# Reading a nanobody interface on UPF0102 protein AVO41_02975, one mutation at a time

The target is UPF0102 protein AVO41_02975 from Piscirickettsiaceae, and the sequence shown may be one domain of it. The binder is a nanobody, a single antibody domain that makes contact mainly through its three variable loops, CDR1 to CDR3. Residues in both chains are numbered sequentially from the first one shown.

Target sequence: MGWFSQRTGQHKERQAARWLKQQGVHIITRNYRCKGGEIDLIGQTQDKILVFFEVKHRQTSDQGHPAEALTPQKQQRLLHAAQRFVQQHPKYQCDPMRFDLLTFLGEQTTPDWWPAAFGGW

Starting nanobody sequence: QVKLQESGGGLVQPGGSLRLSCASSVPVSSINLTGWYRQAPGKQRELVAGILSVGAKEYADSVKGRFTISRDDAKNTVFLQMNSLTTEDTAVYYCNALLRRDGILYKYWGQGTQVTVSS

A model of the two together, with the target as the first chain:
Amino acid sequence: MGWFSQRTGQHKERQAARWLKQQGVHIITRNYRCKGGEIDLIGQTQDKILVFFEVKHRQTSDQGHPAEALTPQKQQRLLHAAQRFVQQHPKYQCDPMRFDLLTFLGEQTTPDWWPAAFGGW
Amino acid sequence: QVKLQESGGGLVQPGGSLRLSCASSVPVSSINLTGWYRQAPGKQRELVAGILSVGAKEYADSVKGRFTISRDDAKNTVFLQMNSLTTEDTAVYYCNALLRRDGILYKYWGQGTQVTVSS
Repeated sequence: MGWFSQRTGQHKERQAARWLKQQGVHIITRNYRCKGGEIDLIGQTQDKILVFFEVKHRQTSDQGHPAEALTPQKQQRLLHAAQRFVQQHPKYQCDPMRFDLLTFLGEQTTPDWWPAAFGGW
Repeated sequence: QVKLQESGGGLVQPGGSLRLSCASSVPVSSINLTGWYRQAPGKQRELVAGILSVGAKEYADSVKGRFTISRDDAKNTVFLQMNSLTTEDTAVYYCNALLRRDGILYKYWGQGTQVTVSS
């Protein structure tokens, strides 16, 4: 996929980060990458829950639950990346963790927020 | 409240072996991820090995082929067998558990056990 698809994804991640800040989430980093995994957004709630966000964009609605598209392999990679992030940032060593999904439908600028949508491995 | 207690650390010569144990106050089969971390002087705490509730295992590259994580559900204990030890393995080893409650992964840590590899 060329230039426009990549720009659209970055736009939605920036929109998600902005929206999450309005919800009281402190955004720590975007587009975290490590060997074996990547995470779209990392933030922390006011009650100190470290949250790892996946951002998905859909052009039209579908009949399935958005979290059902996350394979066990993807979820394991997200856990791996989250653990590497915490290893590199020891101040979060003792904080509880949560894995959330944010979805944008079509041209919407406000995401649907699905807390704890995965991480039940 | 999950309580974790490590044992089995000590002084060992290079090339030797040690087996660490982590006893849990709750069934280890109910813990989503149990693992061993280590922290050498002047370094950050790092993952050594982990085992998921479903049995899948993960190892740090530096210990693959030398260390083995295992779980005994009847004893509520997770083990780390450490073979072919080198001085680079000297560290405090910590047991860690991640338990999911209401969608949140809570972390529990043991107090640590010292492993010293020295001539």

In the starting model, CDR3 did most of the work. Ile104 packed on the target's Ile49, Pro96 and Arg98. Leu105 paired backbone to backbone with the target's Met97 and packed on Met97, Phe99 and Trp121. Tyr106 lay on Pro96, while Lys107 packed on Cys94, Asp95 and Met97 and hydrogen-bonded to the backbone of Tyr92, Gln93 and Asp95. Arg100 reached the backbone of Ala116 and packed on Gly119 and Gly120. In CDR2, Leu52 and Ser53 met the target's Trp121, and Glu58 hydrogen-bonded to His80 on a helix.

Structures and outcomes alike are computed, not measured: the effect of each sequence change was inferred from how a structure prediction model scored the interface. Each variant is compared with the parent sequence, meaning the best design up to that point.

## 1. Arg100 to Ile, Ile104 to Gly, Tyr106 to His

This variant changed three CDR3 residues, and predicted binding was sharply reduced. The model no longer placed the nanobody with confidence, so there are no new contacts to read. In the parent sequence, Ile104 packed on the target's Ile49, Pro96 and Arg98, and Tyr106 on Pro96. Glycine has no side chain to fill that space, which may be part of the loss, though the three mutations were not separated. The parent sequence stayed as it was.

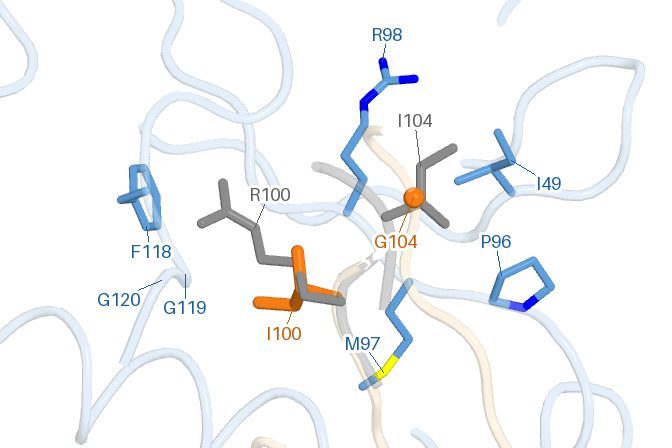
Arg100 to Ile and Ile104 to Gly laid onto the parent's pose, near the target's Ile49, Pro96, Met97, Arg98 and Gly119; old side chains are gray, new ones orange and target residues blue. Each close-up shows one of several predicted models, with close polar atoms joined by dashes; the description keeps to bonds found in a majority of the models.

## 2. Arg100 to Lys, Leu105 to Tyr, Tyr106 to Trp

With these three CDR3 mutations, predicted binding was reduced. Lys100 exchanged a hydrogen bond to the backbone of the target's Ala116 for one to Gly119. Tyr105 kept the backbone pairing with Met97 and the packing of the old leucine, and added contact and a hydrogen bond at Gly119. Trp106 still lay on Pro96. Elsewhere, Ser53 lost its hydrogen bond to the backbone of Trp121. The contacts do not clearly account for the result; perhaps the larger, more polar tyrosine suits the nonpolar surface at Met97 and Phe99 less well than leucine. None of the three was carried forward.

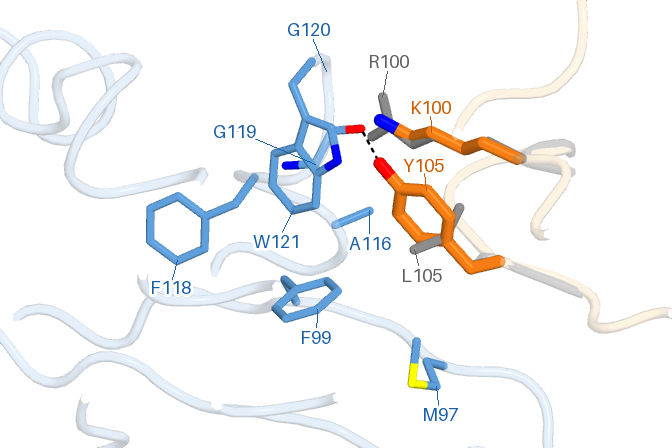
Leu105 to Tyr and Arg100 to Lys, with the target's Met97, Phe99, Ala116, Gly119 and Trp121.

## 3. Leu33 to Lys, Arg101 to Glu

Here one mutation fell in CDR1 and one in CDR3, and predicted binding was sharply reduced. Leu33 had made only light contact with the target's Leu79 and Gln83, and Arg101 had no steady contact at all. The variant had no reliable placement, so what Lys33 or Glu101 did at the surface cannot be said. Such modest starting contacts do not explain so large a drop, and the parent sequence remained the starting one.

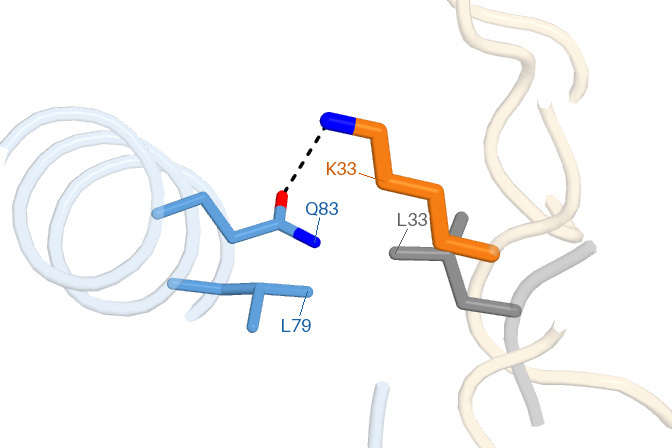
Leu33 to Lys, beside the target's Leu79 and Gln83.

## 4. Ser53 to Phe, Asp102 to Ser, Lys107 to Pro

This combination improved predicted binding, and all three mutations were carried into the parent sequence. Phe53 replaced a hydrogen bond to the backbone of the target's Trp121 with packing on Trp121 itself. Pro107 gave up lysine's hydrogen bonds and its contact with Met97, but still packed on Cys94 and Asp95. Residue 102 had no steady contact before or after. Leu52 also lost its packing on Trp121, and Arg100 its bond to Ala116. The gain came despite fewer polar contacts; one plausible contribution is aromatic packing between Phe53 and Trp121, but the variant does not isolate it.

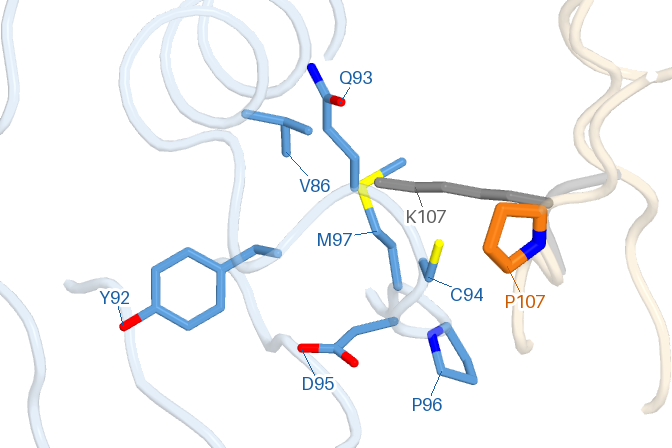
Lys107 to Pro, with the target's Tyr92, Gln93, Cys94, Asp95 and Met97.

## 5. Asn32 to Asp, Phe53 to Ser, Ile104 to Arg, Pro107 to Lys

Two of these four mutations restored starting residues, at positions 53 and 107. Predicted binding was sharply reduced, and the pose became too uncertain to interpret. What was at stake is clearer: Phe53 had packed on the target's Trp121, Ile104 on Pro96 and Arg98, and Pro107 on Cys94 and Asp95, while Asn32 only grazed Trp121. Arg104 would bring a positive charge to a spot that already holds the target's Arg98, a likely source of trouble, though not a proven one.

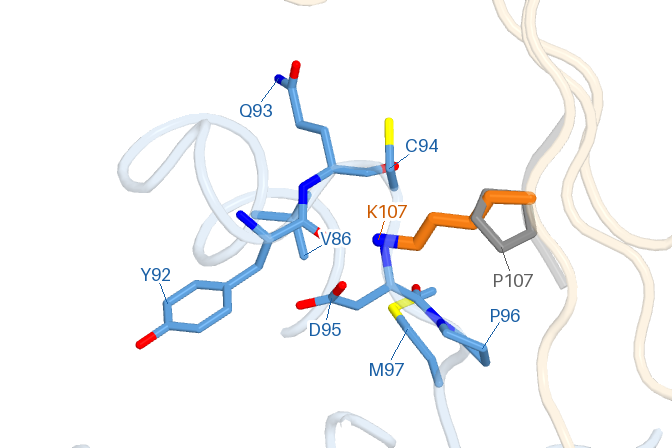
Pro107 to Lys laid onto the parent's pose, with the target's Gln93, Cys94, Asp95 and Met97.

## 6. Phe53 to Ser, Arg100 to Ile, Ile104 to Arg, Pro107 to Lys

This variant left Asn32 alone and changed Arg100 instead. Predicted binding was again sharply reduced, without a dependable pose. Arg100 had packed on the target's Gly120; the other three positions had the contacts described in the previous variant. Since Asn32 was untouched, its mutation was not needed for a loss of this size. Arginine at 104 again set charge against charge near Arg98, which may have contributed.

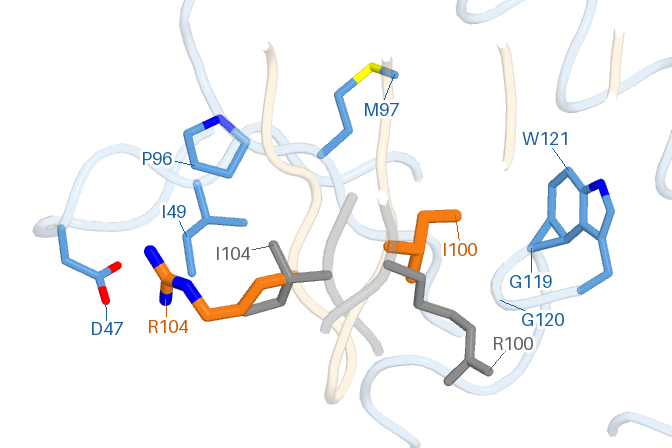
Arg100 to Ile and Ile104 to Arg laid onto the parent's pose, near the target's Ile49, Pro96, Met97, Gly119 and Trp121.

## 7. Phe53 to Ser, Arg100 to Ile, Pro107 to Lys

The same set was tried with Ile104 kept. Predicted binding was still sharply reduced, and the interface could not be modelled with confidence. Arg104 was therefore not required for the failure. The remaining changes removed Phe53 from the target's Trp121, Arg100 from Gly120 and Pro107 from Cys94 and Asp95. Which mattered most is open. Lysine at 107 had served in the starting design, so its charge alone is not a sufficient explanation.

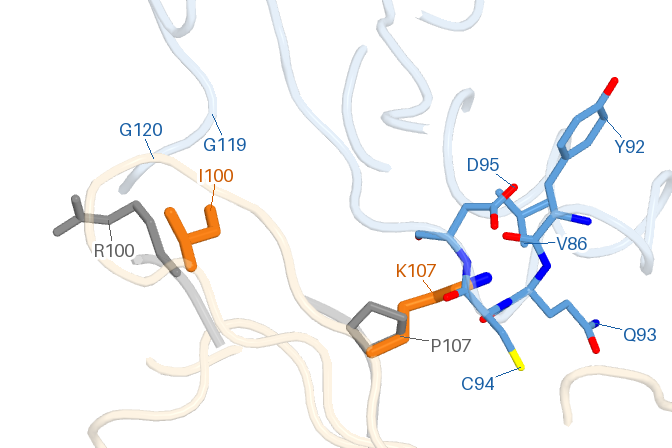
Arg100 to Ile and Pro107 to Lys laid onto the parent's pose, with the target's Cys94, Asp95, Gly119 and Gly120.

## 8. Glu58 to Pro, Arg100 to Lys

Predicted binding was essentially unchanged by this pair, and the parent sequence was kept. In the parent, Glu58 hydrogen-bonded to the target's His80 and formed a salt bridge with Arg84. Pro58 could do neither and made only slight contact with Arg84 and Gln87. Lys100 touched Gly119 and Trp121 lightly where arginine had packed on Gly120. Leu33 lost Leu79, but Leu52 gained His80 and Gln83, and Phe53 gained Gln83. These new contacts may have offset the lost polar ones.

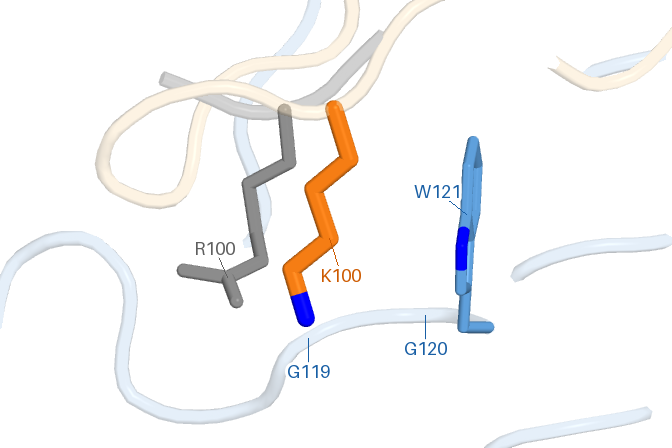
Arg100 to Lys, with the target's Gly119, Gly120 and Trp121.

## 9. Leu98 to Met, Ile104 to Pro, Leu105 to Phe, Pro107 to Arg

Four CDR3 residues changed together here, and predicted binding was sharply reduced. All four had been in contact: Leu98 and Leu105 packed on the target's Met97, Ile104 on Pro96 and Arg98, and Pro107 on Cys94 and Asp95. No trustworthy set of new contacts emerged. Proline offers less nonpolar side chain than isoleucine at 104, a possible factor, but nothing here separates it from the other three changes.

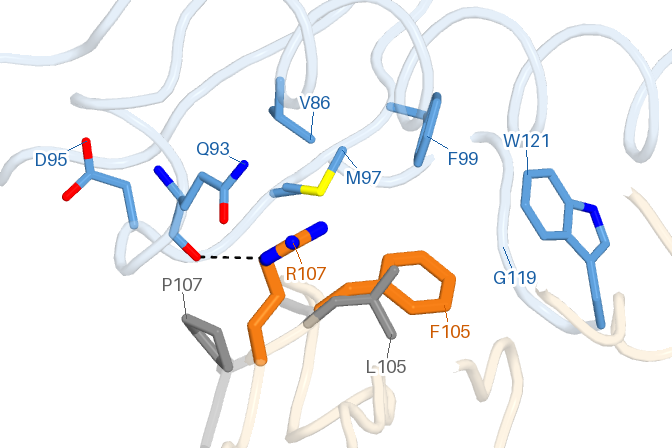
Leu105 to Phe and Pro107 to Arg, near the target's Gln93, Asp95, Met97, Phe99 and Trp121.

## 10. Leu33 to Asn, Leu52 to Phe

This variant altered CDR1 and CDR2 and left predicted binding essentially unchanged. Asn33 packed on the target's Leu79, as leucine had. Phe52 stayed on Gln76 but moved from Leu79 to Gln83. Phe53 gained contact with Gln76, while Glu58 lost its packing on His80. Leucine and phenylalanine are both nonpolar, which may be why the exchange at 52 cost little. Neither mutation was carried forward.

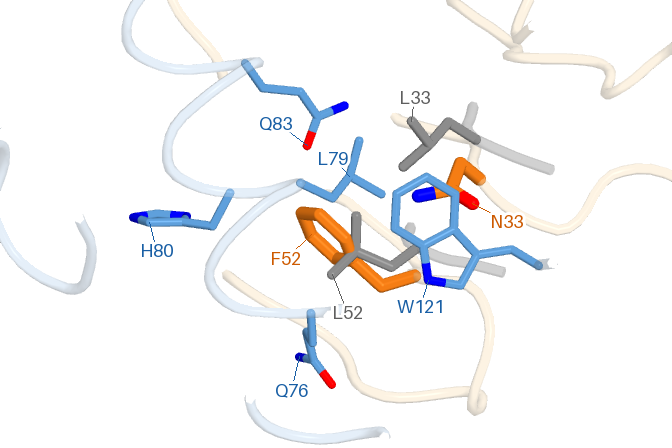
Leu52 to Phe and Leu33 to Asn, with the target's Gln76, Leu79, His80 and Gln83.

## 11. Leu33 to Lys, Phe53 to Ser, Arg100 to Ile, Arg101 to Glu

Predicted binding improved with this group, and all four mutations joined the parent sequence. Lys33 now hydrogen-bonded to the target's Gln83 and packed on it, in place of leucine's contact with Leu79. Ser53 recovered the hydrogen bond to the backbone of Trp121, and Ile100 packed on Gly119 and Trp121. Glu101 had no steady contact. Tyr37 and Leu98 also gained Gln83, while Gln44 lost Pro90 and Glu58 lost His80. A polar partner for polar Gln83 is a plausible part of the gain. Unlike the earlier variants that combined Ser53 with Ile100, this one kept Pro107.

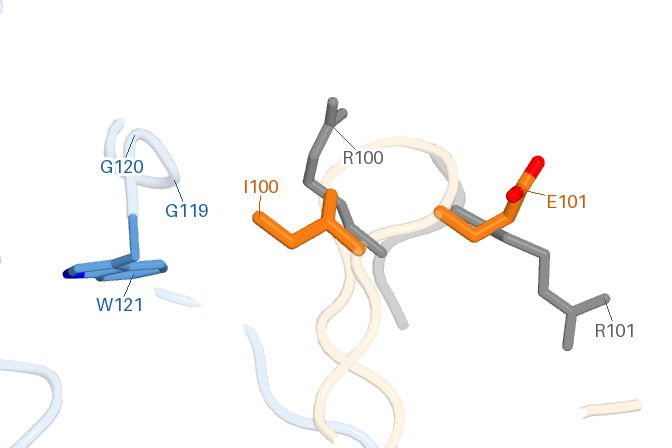
Arg100 to Ile and Arg101 to Glu, with the target's Gly119, Gly120 and Trp121.

## 12. Glu58 to Leu, Asn96 to Asp, Pro107 to Leu

These mutations sharply reduced predicted binding, and the new parent sequence stood. Glu58 had by now only light contact with the target's His80 and Gln83, and Asn96 only grazed Gln83. Pro107 packed on Cys94 and Asp95. With no confident placement, the contacts do not say which change was responsible. Leucine is nonpolar like proline, so polarity at 107 is not an obvious answer; its bulkier, more flexible side chain might fit less well.

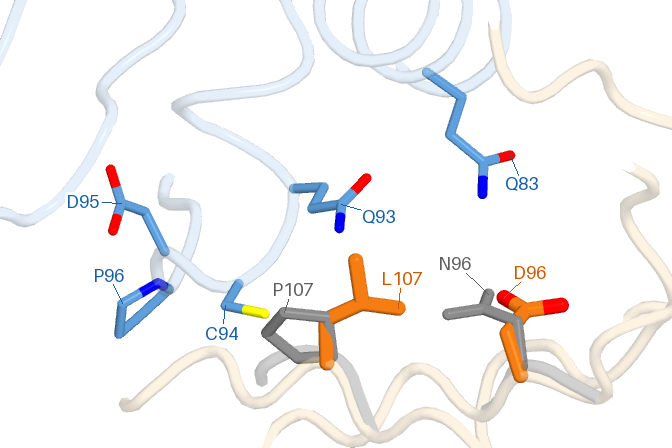
Pro107 to Leu and Asn96 to Asp laid onto the parent's pose, near the target's Gln83, Gln93, Cys94 and Asp95.

## 13. Leu52 to Met, Leu99 to Arg

This pair improved predicted binding, and both mutations were carried forward. Leu52 had only brushed the target's Gln76, Leu79 and Trp121; Met52 packed firmly on Leu79 and Trp121. Position 99, in CDR3, had no steady contact with either residue. Methionine's long, flexible, nonpolar side chain probably suits the surface between a leucine and a tryptophan, although Arg99 arrived at the same time and its share is unknown.

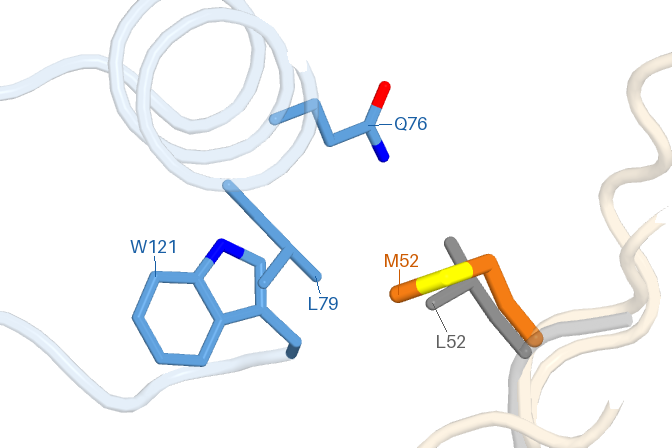
Leu52 to Met, with the target's Gln76, Leu79 and Trp121.

## 14. Ser53 to Glu, Ile100 to Pro, Tyr106 to Trp

Predicted binding was reduced by this trio. Glu53 made no steady contact, so serine's hydrogen bond to the backbone of the target's Trp121 was gone. Pro100 kept Trp121 but lost Gly119, and Trp106 stayed on Pro96. Met52 also came away from Trp121. Asn32 and Leu105 gained contact with Trp121, and Leu98 with Leu79, yet the balance was unfavorable. Glutamate supplied neither serine's hydrogen bond nor the aromatic packing phenylalanine had once given at 53, which may explain part of the cost.

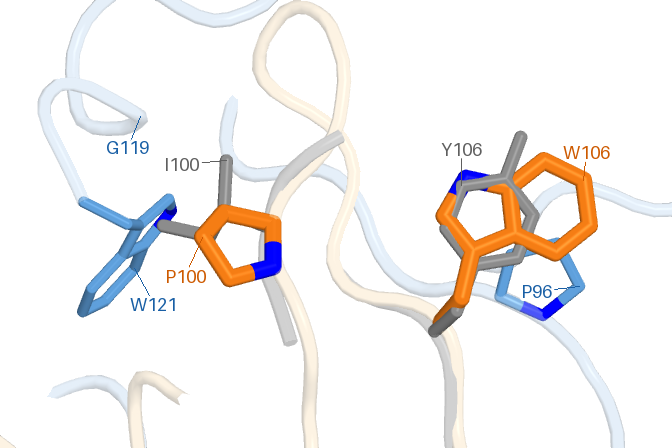
Ile100 to Pro and Tyr106 to Trp, with the target's Pro96, Gly119 and Trp121.

## 15. Ser53 to Thr, Asn96 to Asp, Leu98 to Tyr, Gly103 to Pro

With these four mutations, predicted binding was sharply reduced and the pose was lost. In the parent sequence, Ser53 held the backbone of the target's Trp121 and Leu98 packed on Gln83 and Met97. Asn96 lightly touched Gln83, and Gly103 did the same with Arg98 and Ala116. Tyrosine is bulkier and more polar than the leucine it replaced against Met97, a possible problem, but the variant cannot single it out.

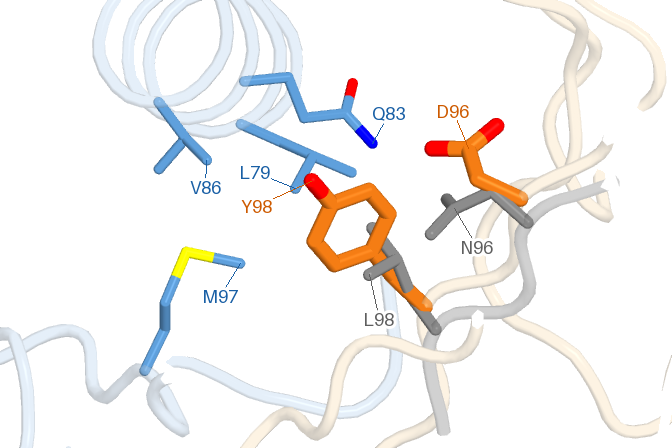
Leu98 to Tyr and Asn96 to Asp, near the target's Leu79, Gln83, Val86 and Met97.

## 16. Glu101 to Asp, Gly103 to Asp, Pro107 to His

This variant sharply reduced predicted binding even though its modelled contacts looked richer. His107 packed on the target's Gln93, Cys94 and Met97 and hydrogen-bonded to the backbone of Asp95. Asp103 packed on Ala116, Ile104 gained Ile49, and Asp101, like Glu101, had no steady contact. The contact list does not explain the drop. A charged aspartate against nonpolar Ala116 is one possible cost. The parent sequence was left unchanged.

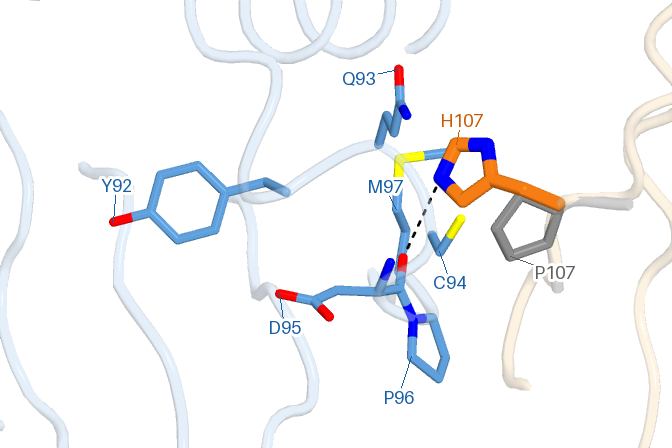
Pro107 to His, with the target's Gln93, Cys94, Asp95, Pro96 and Met97.

## The final design

The best design overall was the variant carrying Met52 and Arg99, built on the earlier gains. Relative to the start it has Lys33, Met52, Arg99, Ile100, Glu101, Ser102 and Pro107, with Ser53 back to its original identity. Its predicted binding was much improved over the starting design, with a confidently modelled interface.

Final nanobody sequence: QVKLQESGGGLVQPGGSLRLSCASSVPVSSINKTGWYRQAPGKQRELVAGIMSVGAKEYADSVKGRFTISRDDAKNTVFLQMNSLTTEDTAVYYCNALRIESGILYPYWGQGTQVTVSS

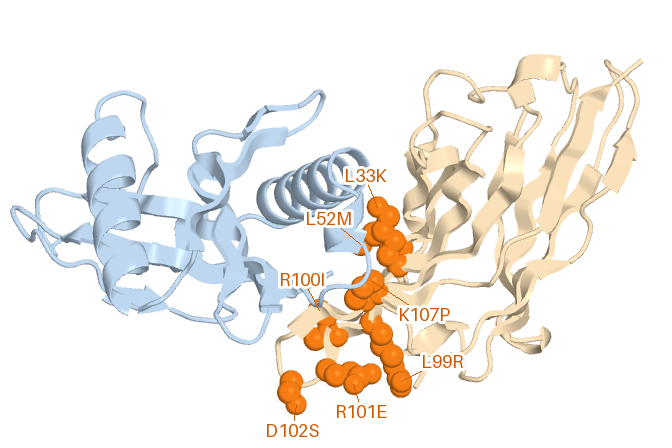
The whole final complex, with the target in pale blue, the nanobody in pale orange and the side chains that differ from the start shown as orange spheres.

## What this target wants from a binder

The predictions favor a nonpolar CDR3 core. Ile104 packs on the target's Pro96 and Arg98, and Leu105 pairs with the backbone of Met97 while packing on Met97 and Phe99. Glycine, arginine and proline at 104 all appeared in sharply reduced variants, as did phenylalanine at 105; tyrosine at 105 came with a smaller loss. Leu98, on Gln83 and Met97, also looks worth keeping, since methionine and tyrosine there both accompanied sharp losses. An aromatic residue at 106 can lie on Pro96, but tryptophan showed no advantage over tyrosine.

At 107, the predictions favor compact proline against Cys94 and Asp95. Lysine, arginine, leucine and histidine all accompanied sharp losses once proline was in place, though never alone, and lysine had worked in the starting design.

Around Trp121, a small polar serine at 53 and nonpolar side chains at 52 and 100 are favored. Phenylalanine at 53 also worked in an earlier background; glutamate is better avoided. Over the helix, Lys33 suits polar Gln83 in the final setting, yet the same mutation came with a sharp loss in the starting one. Glu58 can reach His80, but one variant without it held steady.

Two cautions remain. Most mutations came in groups, so these preferences are inferences about combinations. And added contacts did not guarantee a better prediction: the nature and fit of a side chain appear to matter more than how much it touches.